Target, a cupredoxin domain-containing protein from Planktotalea arctica: MFKPVIFSLAAFAASLATSASAAEHEILFVEGGFFPAVTYLAAGDVVTFTNLTDSTVEAEAGDESWQTGQLNVNATYTLTVTAATGLAFAYATDPEKSGALSFDPAPINN

Starting nanobody and first baseline, numbered sequentially: DVQLQASGGGSVQAGGSLRLSCVASQNILDSYPMGWYRQVPGSQRERVALIYRKKILYAGSVEGRFTISRDNAKNSIYLQMNNLKPEDSAVYYCRAMLDEDYWGQGTQVTVSS

The two are predicted to dock like this:
């Protein structure tokens, strides 16, 4: 008697959809907050934070689902976005310097 | 609402030079990051150069060959591209990062060997 060990490639379709649609986004730390202030994206996308301030910075999600950790000047941090990723974020030391991720469709800005 | 218009693309031989221009419809250069990005078919856009106040970033592949600059009186940023290589062939886009991203229309750069 043997086990039917078939890796069903059928479960495969769901995971492939997330991989095929990933886009890359960039968010900058600046002295007044973040640029852009709102980033429109989808689950599976990647966001890269870059510190353009003159000091060490850190961002964290308001729901504590993620944080960049401390970033030295010009350092980067990369976040892979999921459906559970906290969308609101701010400077760890100044919650009024905030930004947002959004799953809504981007406004037309061409 | 910000509009960006890029121009200055064209065809050159390897080793040649081009200068790209991007004009913003509003006076935003002192306040917001602006930059040049490029895209070849089938790839993501990649940052070529970014300027914000006194800070400038370049992609490693273009450092020493490309220079970003700005002219606040003309609401314009520029990309001086020297010693062009076939690998630099792409559609070049200017970008302004305000409350959200604004992108210009692309300008094609083609470098033949």
């Amino acid at each position: 008697m043997f086990k039917p060990v078939i890796f069903s490639l059928a479960a495969f379709a769901a995971s492939l959809a997330t991989s095929a649609s990933a886009a890359e986004h960039e968010i900058l730390f600046v002295e007044g907050g973040f640029f852009p202030a709102v980033t429109y994206l989808a689950a599976g996308d990647v966001v890269t934070f870059t510190n353009l301030t003159d000091s060490t910075v850190e961002a964290e999600a308001g729901d504590e689902s993620w944080q960049t950790g401390q970033l030295n000047v010009n350092a980067t941090y990369t976040l892979t976005v999921t459906a559970a990723t906290g969308l609101a974020f701010a400077y760890a030391t100044d919650p009024e310097k905030s930004g947002a991720l959004s799953f809504d469709p981007a406004p037309i800005n061409n | 609402d910000v509009q960006l218009q890029a121009s200055g693309g064209g065809s050159v031989q390897a080793g040649g030079s081009l200068r790209l221009s991007c004009v913003a419809s509003q006076n935003i250069l002192d306040s917001y990051p602006m930059g040049w990005y490029r895209q070849v078919p089938g790839s993501q856009r990649e940052r070529v150069a970014l300027i914000y106040r006194k800070k400038i970033l370049y992609a490693g592949s273009v450092e020493g060959r490309f220079t970003i600059s700005r002219d606040n009186a003309k609401n314009s940023i520029y990309l001086q591209m020297n010693n062009l290589k076939p690998e630099d062939s792409a559609v070049y886009y200017c970008r302004a990062m305000l409350d959200e991203d604004y992108w210009g229309q692309g300008t094609q750069v083609t470098v033949s060997s």

Structures and binding effects alike are computed, not measured.

The first mutant changes binder Ser31 to Gly and Pro33 to Leu in CDR1. Ser31 grazes target Phe35, while Pro33 rests on target Leu28 and Phe35. Checked in silico, the pair looks like a downgrade. The model finds no reliable placement for the mutant, so no new contacts can be read.

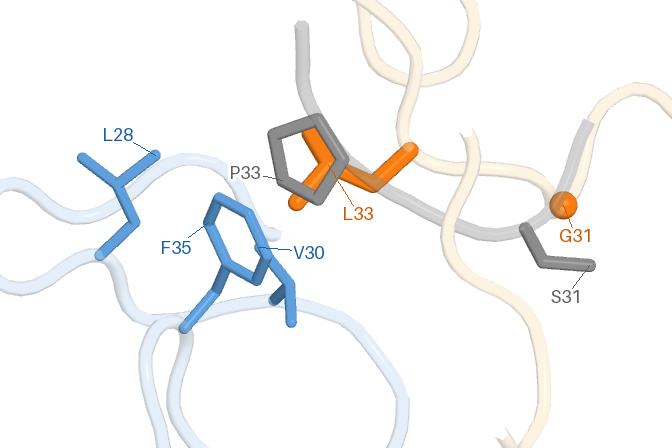
Pro33 to Leu and Ser31 to Gly near target Leu28, Val30 and Phe35, with old side chains gray, new ones orange and target residues blue. Only one of the repeated predictions is pictured each time, with dashes for its possible hydrogen bonds; the description keeps to bonds found in a majority of the models.

Binder Lys55 goes to Leu and Glu100 to Ile. Lys55, in CDR2, forms a salt bridge with target Asp54 and hydrogen bonds to the backbone of target Leu52 and Thr53; Glu100, in CDR3, lies against target Pro107. As modeled, the edits appear to impair binding. The pose is uncertain, but leucine cannot make lysine's polar bonds, which may contribute.

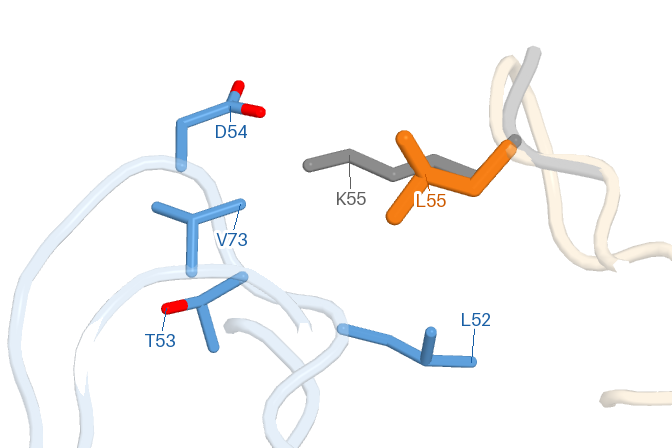
Lys55 to Leu, overlaid on the baseline pose beside target Leu52, Thr53 and Asp54.

Binder Pro33 goes to Arg and Asp101 to Thr. Pro33 sits on target Leu28 and Phe35, and Asp101 in CDR3 brushes target Pro36 and Asn109. Predicted affinity falls relative to the baseline. No dependable pose emerges; a long, charged arginine plausibly suits that hydrophobic patch less than a compact proline.

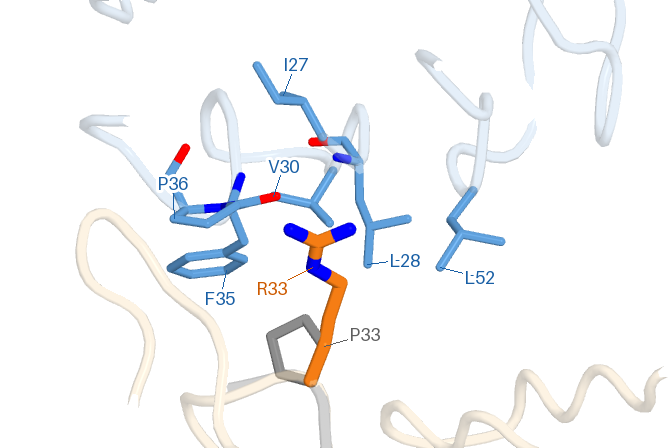
Pro33 to Arg, overlaid on the baseline pose near target Leu28, Val30 and Phe35.

Binder Tyr32 goes to Met and Asp99 to Leu. Tyr32 in CDR1 leans on target Phe35, and Asp99 in CDR3 hydrogen bonds, backbone to backbone, with target Ala37 and Val38. Given these edits, the model expects diminished binding. It cannot place the mutant with confidence, though losing an aromatic partner for target Phe35 could matter.

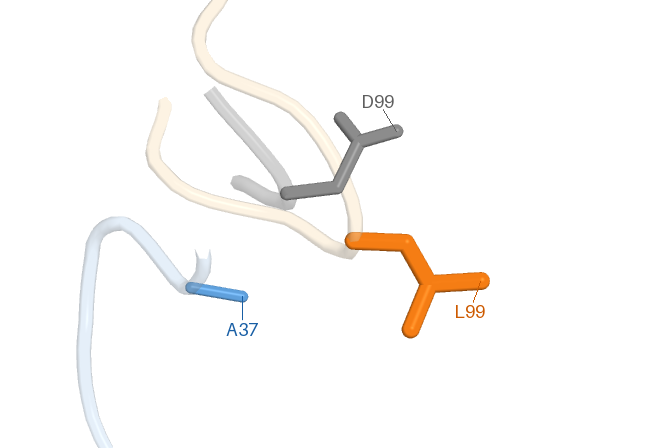
Asp99 to Leu beside target Ala37.

Binder Leu57 goes to Tyr and Arg95 to Ser. Leu57 in CDR2 touches target Leu52, and Arg95 in CDR3 forms a salt bridge with target Glu26. The mutant is predicted to be less able to bind. Its pose is unresolved, but short, neutral serine cannot replace the charge pair, a likely cost.

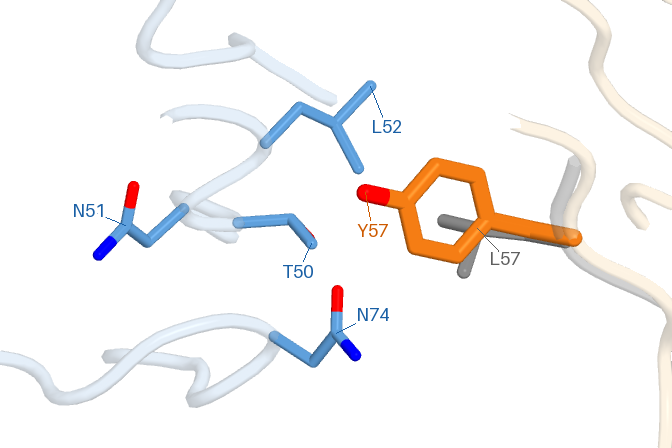
Leu57 to Tyr, overlaid on the baseline pose near target Thr50, Leu52 and Asn74.

Binder Tyr32 goes to Val and Asp99 to Trp, replacing the ring against target Phe35 and the residue paired with target Ala37 and Val38. Modeled binding suffers. Without a trustworthy pose, the loss of one ring cannot be separated from the addition of another.

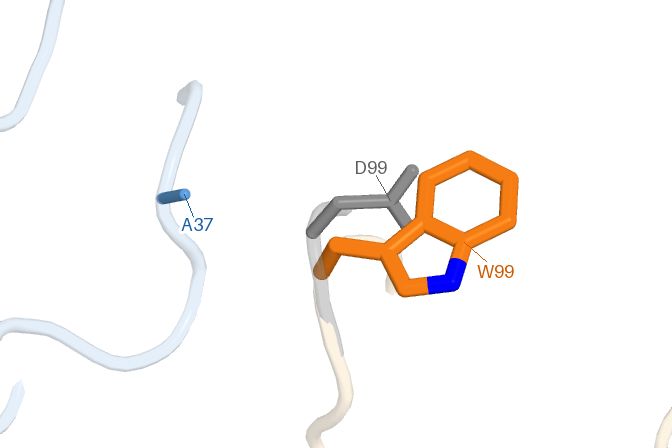
Asp99 to Trp beside target Ala37.

Binder Lys54 goes to Arg and Glu100 to Tyr. Lys54 in CDR2 has no lasting target contact, and Glu100 meets target Pro107. In silico, this looks like a large upgrade, and both edits enter the baseline. Arg54 only skims target Asp54, whereas Tyr100 lies against target Tyr40 as well as Pro107. That broader packing is the likelier cause, although neither edit is tested alone.

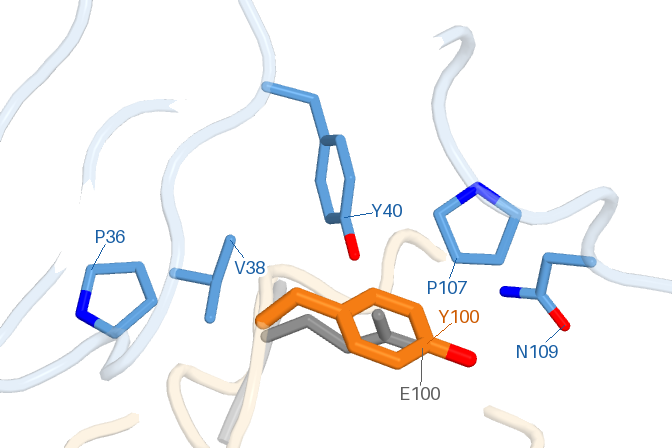
Glu100 to Tyr near target Val38, Tyr40 and Pro107.

Binder Arg53 goes to Tyr and Asp99 to Gly. In the new baseline, Arg53 of CDR2 forms a salt bridge with target Glu31, and Asp99 still pairs with target Ala37 and Val38. The modeled edits appear to impair binding severely. No clear pose results. Tyrosine removes a charge and glycine may loosen CDR3, so either could be responsible.

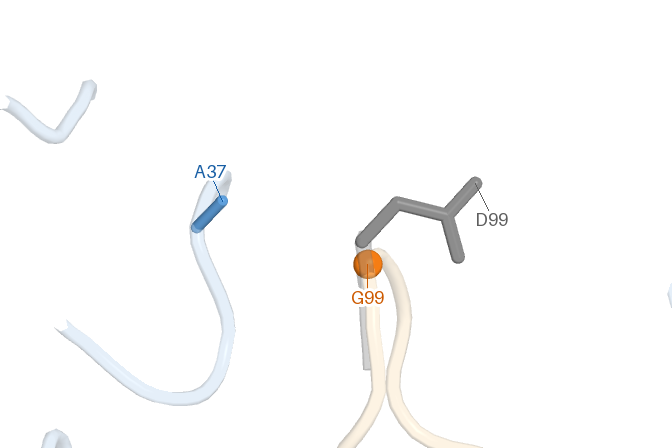
Asp99 to Gly beside target Ala37.

Binder Pro33 goes to Val and Tyr100 to Trp. The proline contacts target Leu28 and Phe35, the tyrosine target Tyr40 and Pro107. Computed affinity falls far below the baseline, and the placement is unreliable. Valine is still hydrophobic, so any cost at binder position 33 may reflect proline's shape or backbone constraint.

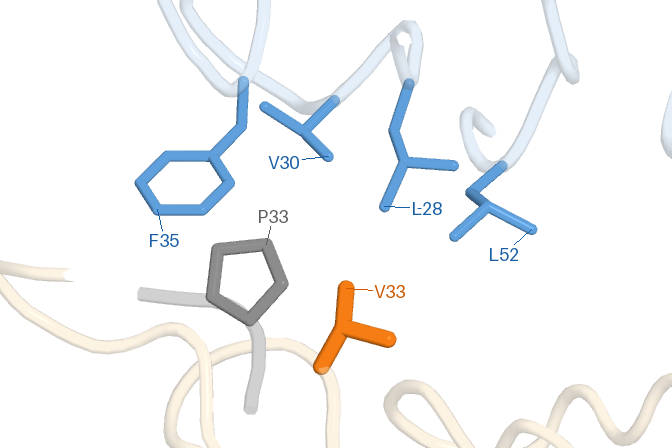
Pro33 to Val near target Leu28, Val30 and Phe35.

Binder Tyr52 goes to Asn and Tyr102 to Gly. Tyr52 in CDR2 covers target Val30 and Phe35, while Tyr102 in CDR3 now just reaches target Asn109. The model expects greatly diminished binding. It settles on no pose, but small, polar asparagine would probably cover that hydrophobic surface poorly.

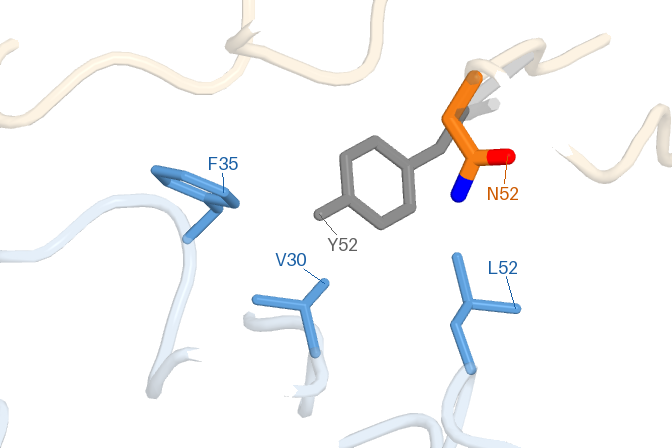
Tyr52 to Asn, overlaid on the baseline pose near target Val30, Phe35 and Leu52.

Binder Pro33, on target Leu28 and Phe35, goes to Thr, and binder Tyr100, on target Tyr40 and Pro107, goes to Phe. The mutant is predicted to be much less able to bind, and its contacts cannot be assigned. Phenylalanine removes only a hydroxyl, so suspicion falls on the repeated loss of Pro33, without proof.

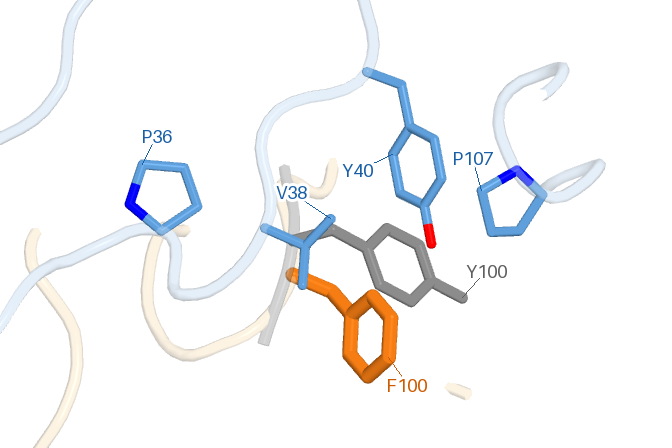
Tyr100 to Phe, overlaid on the baseline pose near target Tyr40 and Pro107.

Binder Arg95 goes to Lys and Tyr100 to Arg. Arg95 holds target Glu26 by both side chain and backbone; Tyr100 rests on target Tyr40 and Pro107. Predicted binding improves, and both edits join the baseline. Lys95 keeps only the salt bridge, and binder Met97 loses contact with target Pro36. Arg100 preserves the packing and adds hydrogen bonds to target Asn109 and the backbone of target Pro107, which may outweigh those losses.

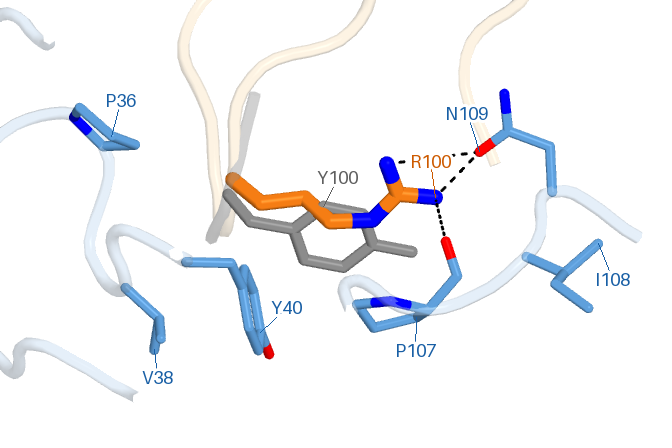
Tyr100 to Arg near target Tyr40, Pro107 and Asn109.

Binder Leu57 goes to Glu and Asp99 to Pro. Leu57 meets target Leu52, and Asp99 pairs with the backbone of target Ala37 and Val38. Checked computationally, this looks like a large downgrade, with no credible pose. Proline lacks the amide hydrogen used in backbone pairing, and glutamate brings charge to a hydrophobic contact; both may hurt.

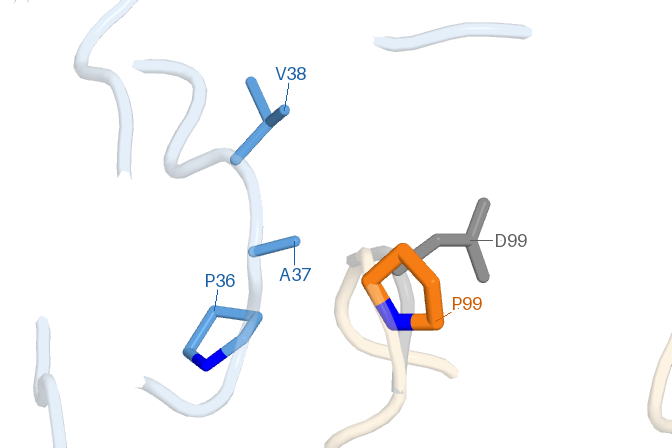
Asp99 to Pro, overlaid on the baseline pose beside target Pro36, Ala37 and Val38.

Binder Asp99 goes to Ser and Arg100 to Asp. The former pairs with target Ala37 and Val38, and the latter engages target Tyr40, Pro107 and Asn109. In the model, binding appears heavily impaired. Ser99 retains the backbone bonds, but Asp100 makes only glancing contacts, and binder Leu98 loses its backbone bond to target Ala37. Aspartate is probably too short to stand in for arginine.

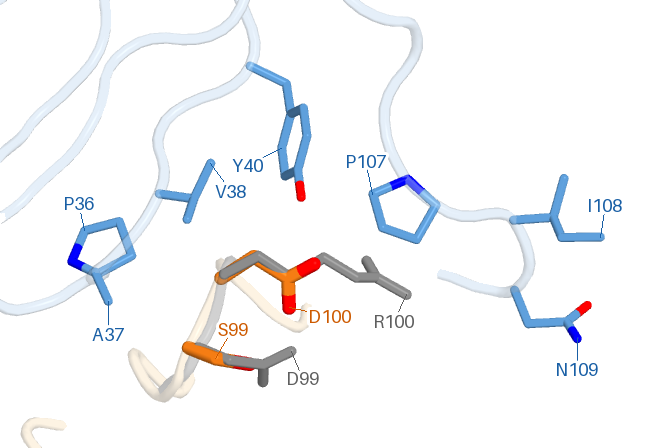
Arg100 to Asp and Asp99 to Ser near target Ala37, Val38, Tyr40 and Pro107.

Binder Leu29 goes to Gly and Asp101 to Thr. Leu29 in CDR1 has no persistent target contact, and Asp101 grazes target Pro36. Predicted affinity rises, and this mutant becomes the baseline. Neither new residue gains a contact, and binder Asp1 loses a hydrogen bond to the backbone of target Asn110, so the contacts do not explain the gain.

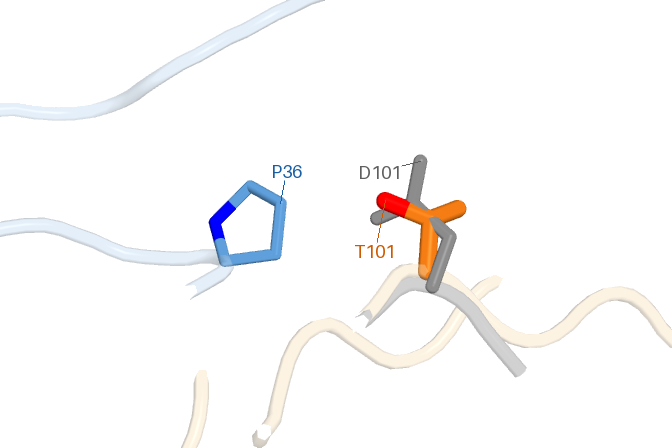
Asp101 to Thr beside target Pro36.

Binder Lys55 goes to Arg and Thr101 to Trp. Lys55 bonds to target Leu52, Thr53 and Asp54, while Thr101 brushes target Pro36. Here the model expects sharply diminished binding. Arg55 keeps those bonds and Trp101 presses on target Glu26 and Pro36, but the pose shifts. Binder Arg47 and Leu57 gain contacts with target Thr50 and Asn74, respectively. Meanwhile binder Met97 leaves target Glu26, and binder Leu98 and Asp99 lose their backbone bonds to target Ala37. The bulky tryptophan may be prying CDR3 away.

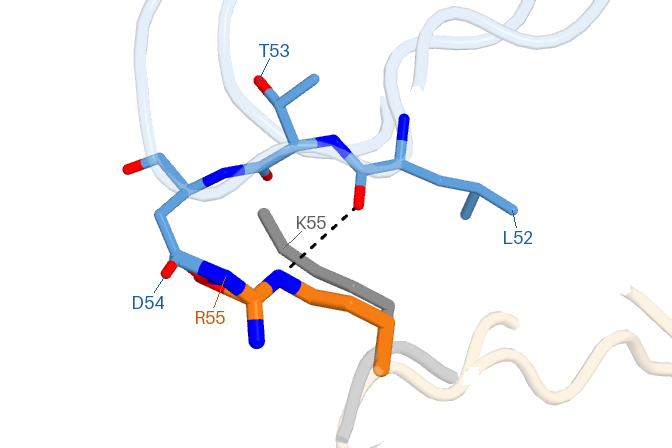
Lys55 to Arg near target Leu52, Thr53 and Asp54, with the baseline binder overlaid on the mutant's pose.

Binder Leu98 goes to Gly and Arg100 to Glu. Leu98 in CDR3 pairs with target Ala37; Arg100 lies on target Tyr40 and Pro107 and bonds to the backbone of target Asn109. The edits are predicted to leave the nanobody less able to bind. The pairing and packing survive, but the bond to target Asn109 does not. That loss, or glycine's flexibility, could account for the drop.

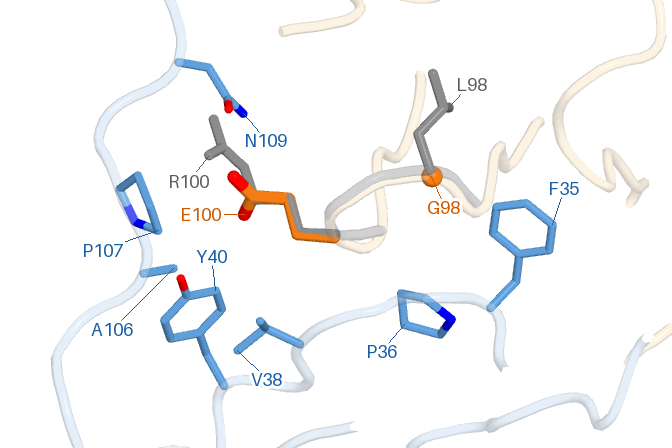
Arg100 to Glu and Leu98 to Gly near target Phe35, Tyr40, Pro107 and Asn109.

Binder Lys55 goes to Tyr and Arg100 to Tyr. Lys55 bonds to target Leu52, Thr53 and Asp54, and Arg100 engages target Tyr40, Pro107 and Asn109. Computed binding suffers greatly. Tyr55 lies against the same residues and hydrogen bonds to target Asp54, but gives up the salt bridge and backbone bonds. Tyr100 keeps only the packing. Rings seem to compensate poorly for the lost polar bonds.

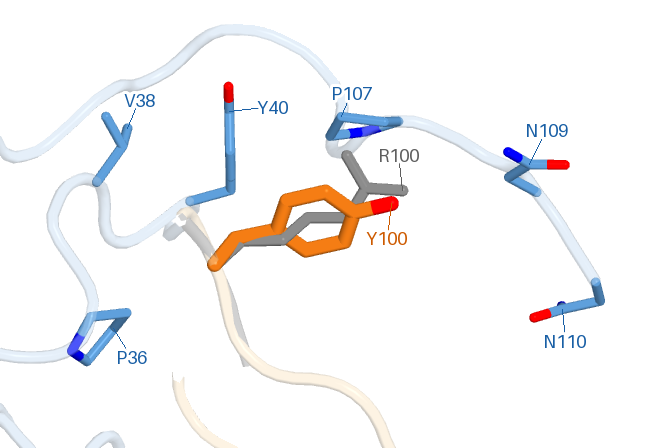
Arg100 to Tyr near target Tyr40, Pro107 and Asn109.

The best design carries Leu29 to Gly, Lys54 to Arg, Arg95 to Lys, Glu100 to Arg and Asp101 to Thr. It has a confidently modeled interface and is predicted to bind far better than the start.

Its sequence: DVQLQASGGGSVQAGGSLRLSCVASQNIGDSYPMGWYRQVPGSQRERVALIYRRKILYAGSVEGRFTISRDNAKNSIYLQMNNLKPEDSAVYYCKAMLDRTYWGQGTQVTVSS

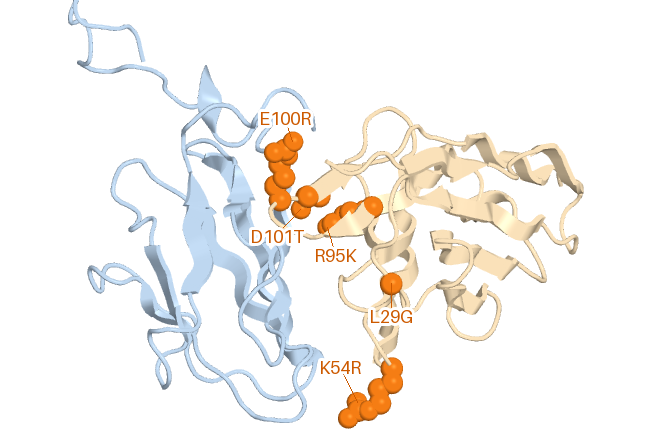
The final complex, with the target pale blue, the binder pale orange and side chains that differ from the start as orange spheres.

Because the edits come in pairs, preferences at single positions are inferences. The predictions favor covering target Leu28, Val30 and Phe35 with hydrophobic and aromatic side chains, here binder Tyr32, Pro33, Leu50, Tyr52 and Met97. They favor positive charge opposite the target's acids: binder Arg47 and Lys95 at target Glu26, aided by a hydrogen bond from binder Tyr37, and binder Lys55 at target Asp54.

In CDR3, they favor keeping the backbone of binder Leu98 and Asp99 paired along target Ala37 and Val38. Binder position 100 appears best served by a long hydrogen bond donor such as arginine, which spans target Tyr40 and Pro107 and reaches target Asn109. On the binder, the predictions argue against replacing Pro33, stripping the rings at 32 and 52, neutralizing 53, 55 or 95, and placing proline or glycine at 99, an acid at 100 or a bulky residue at 101.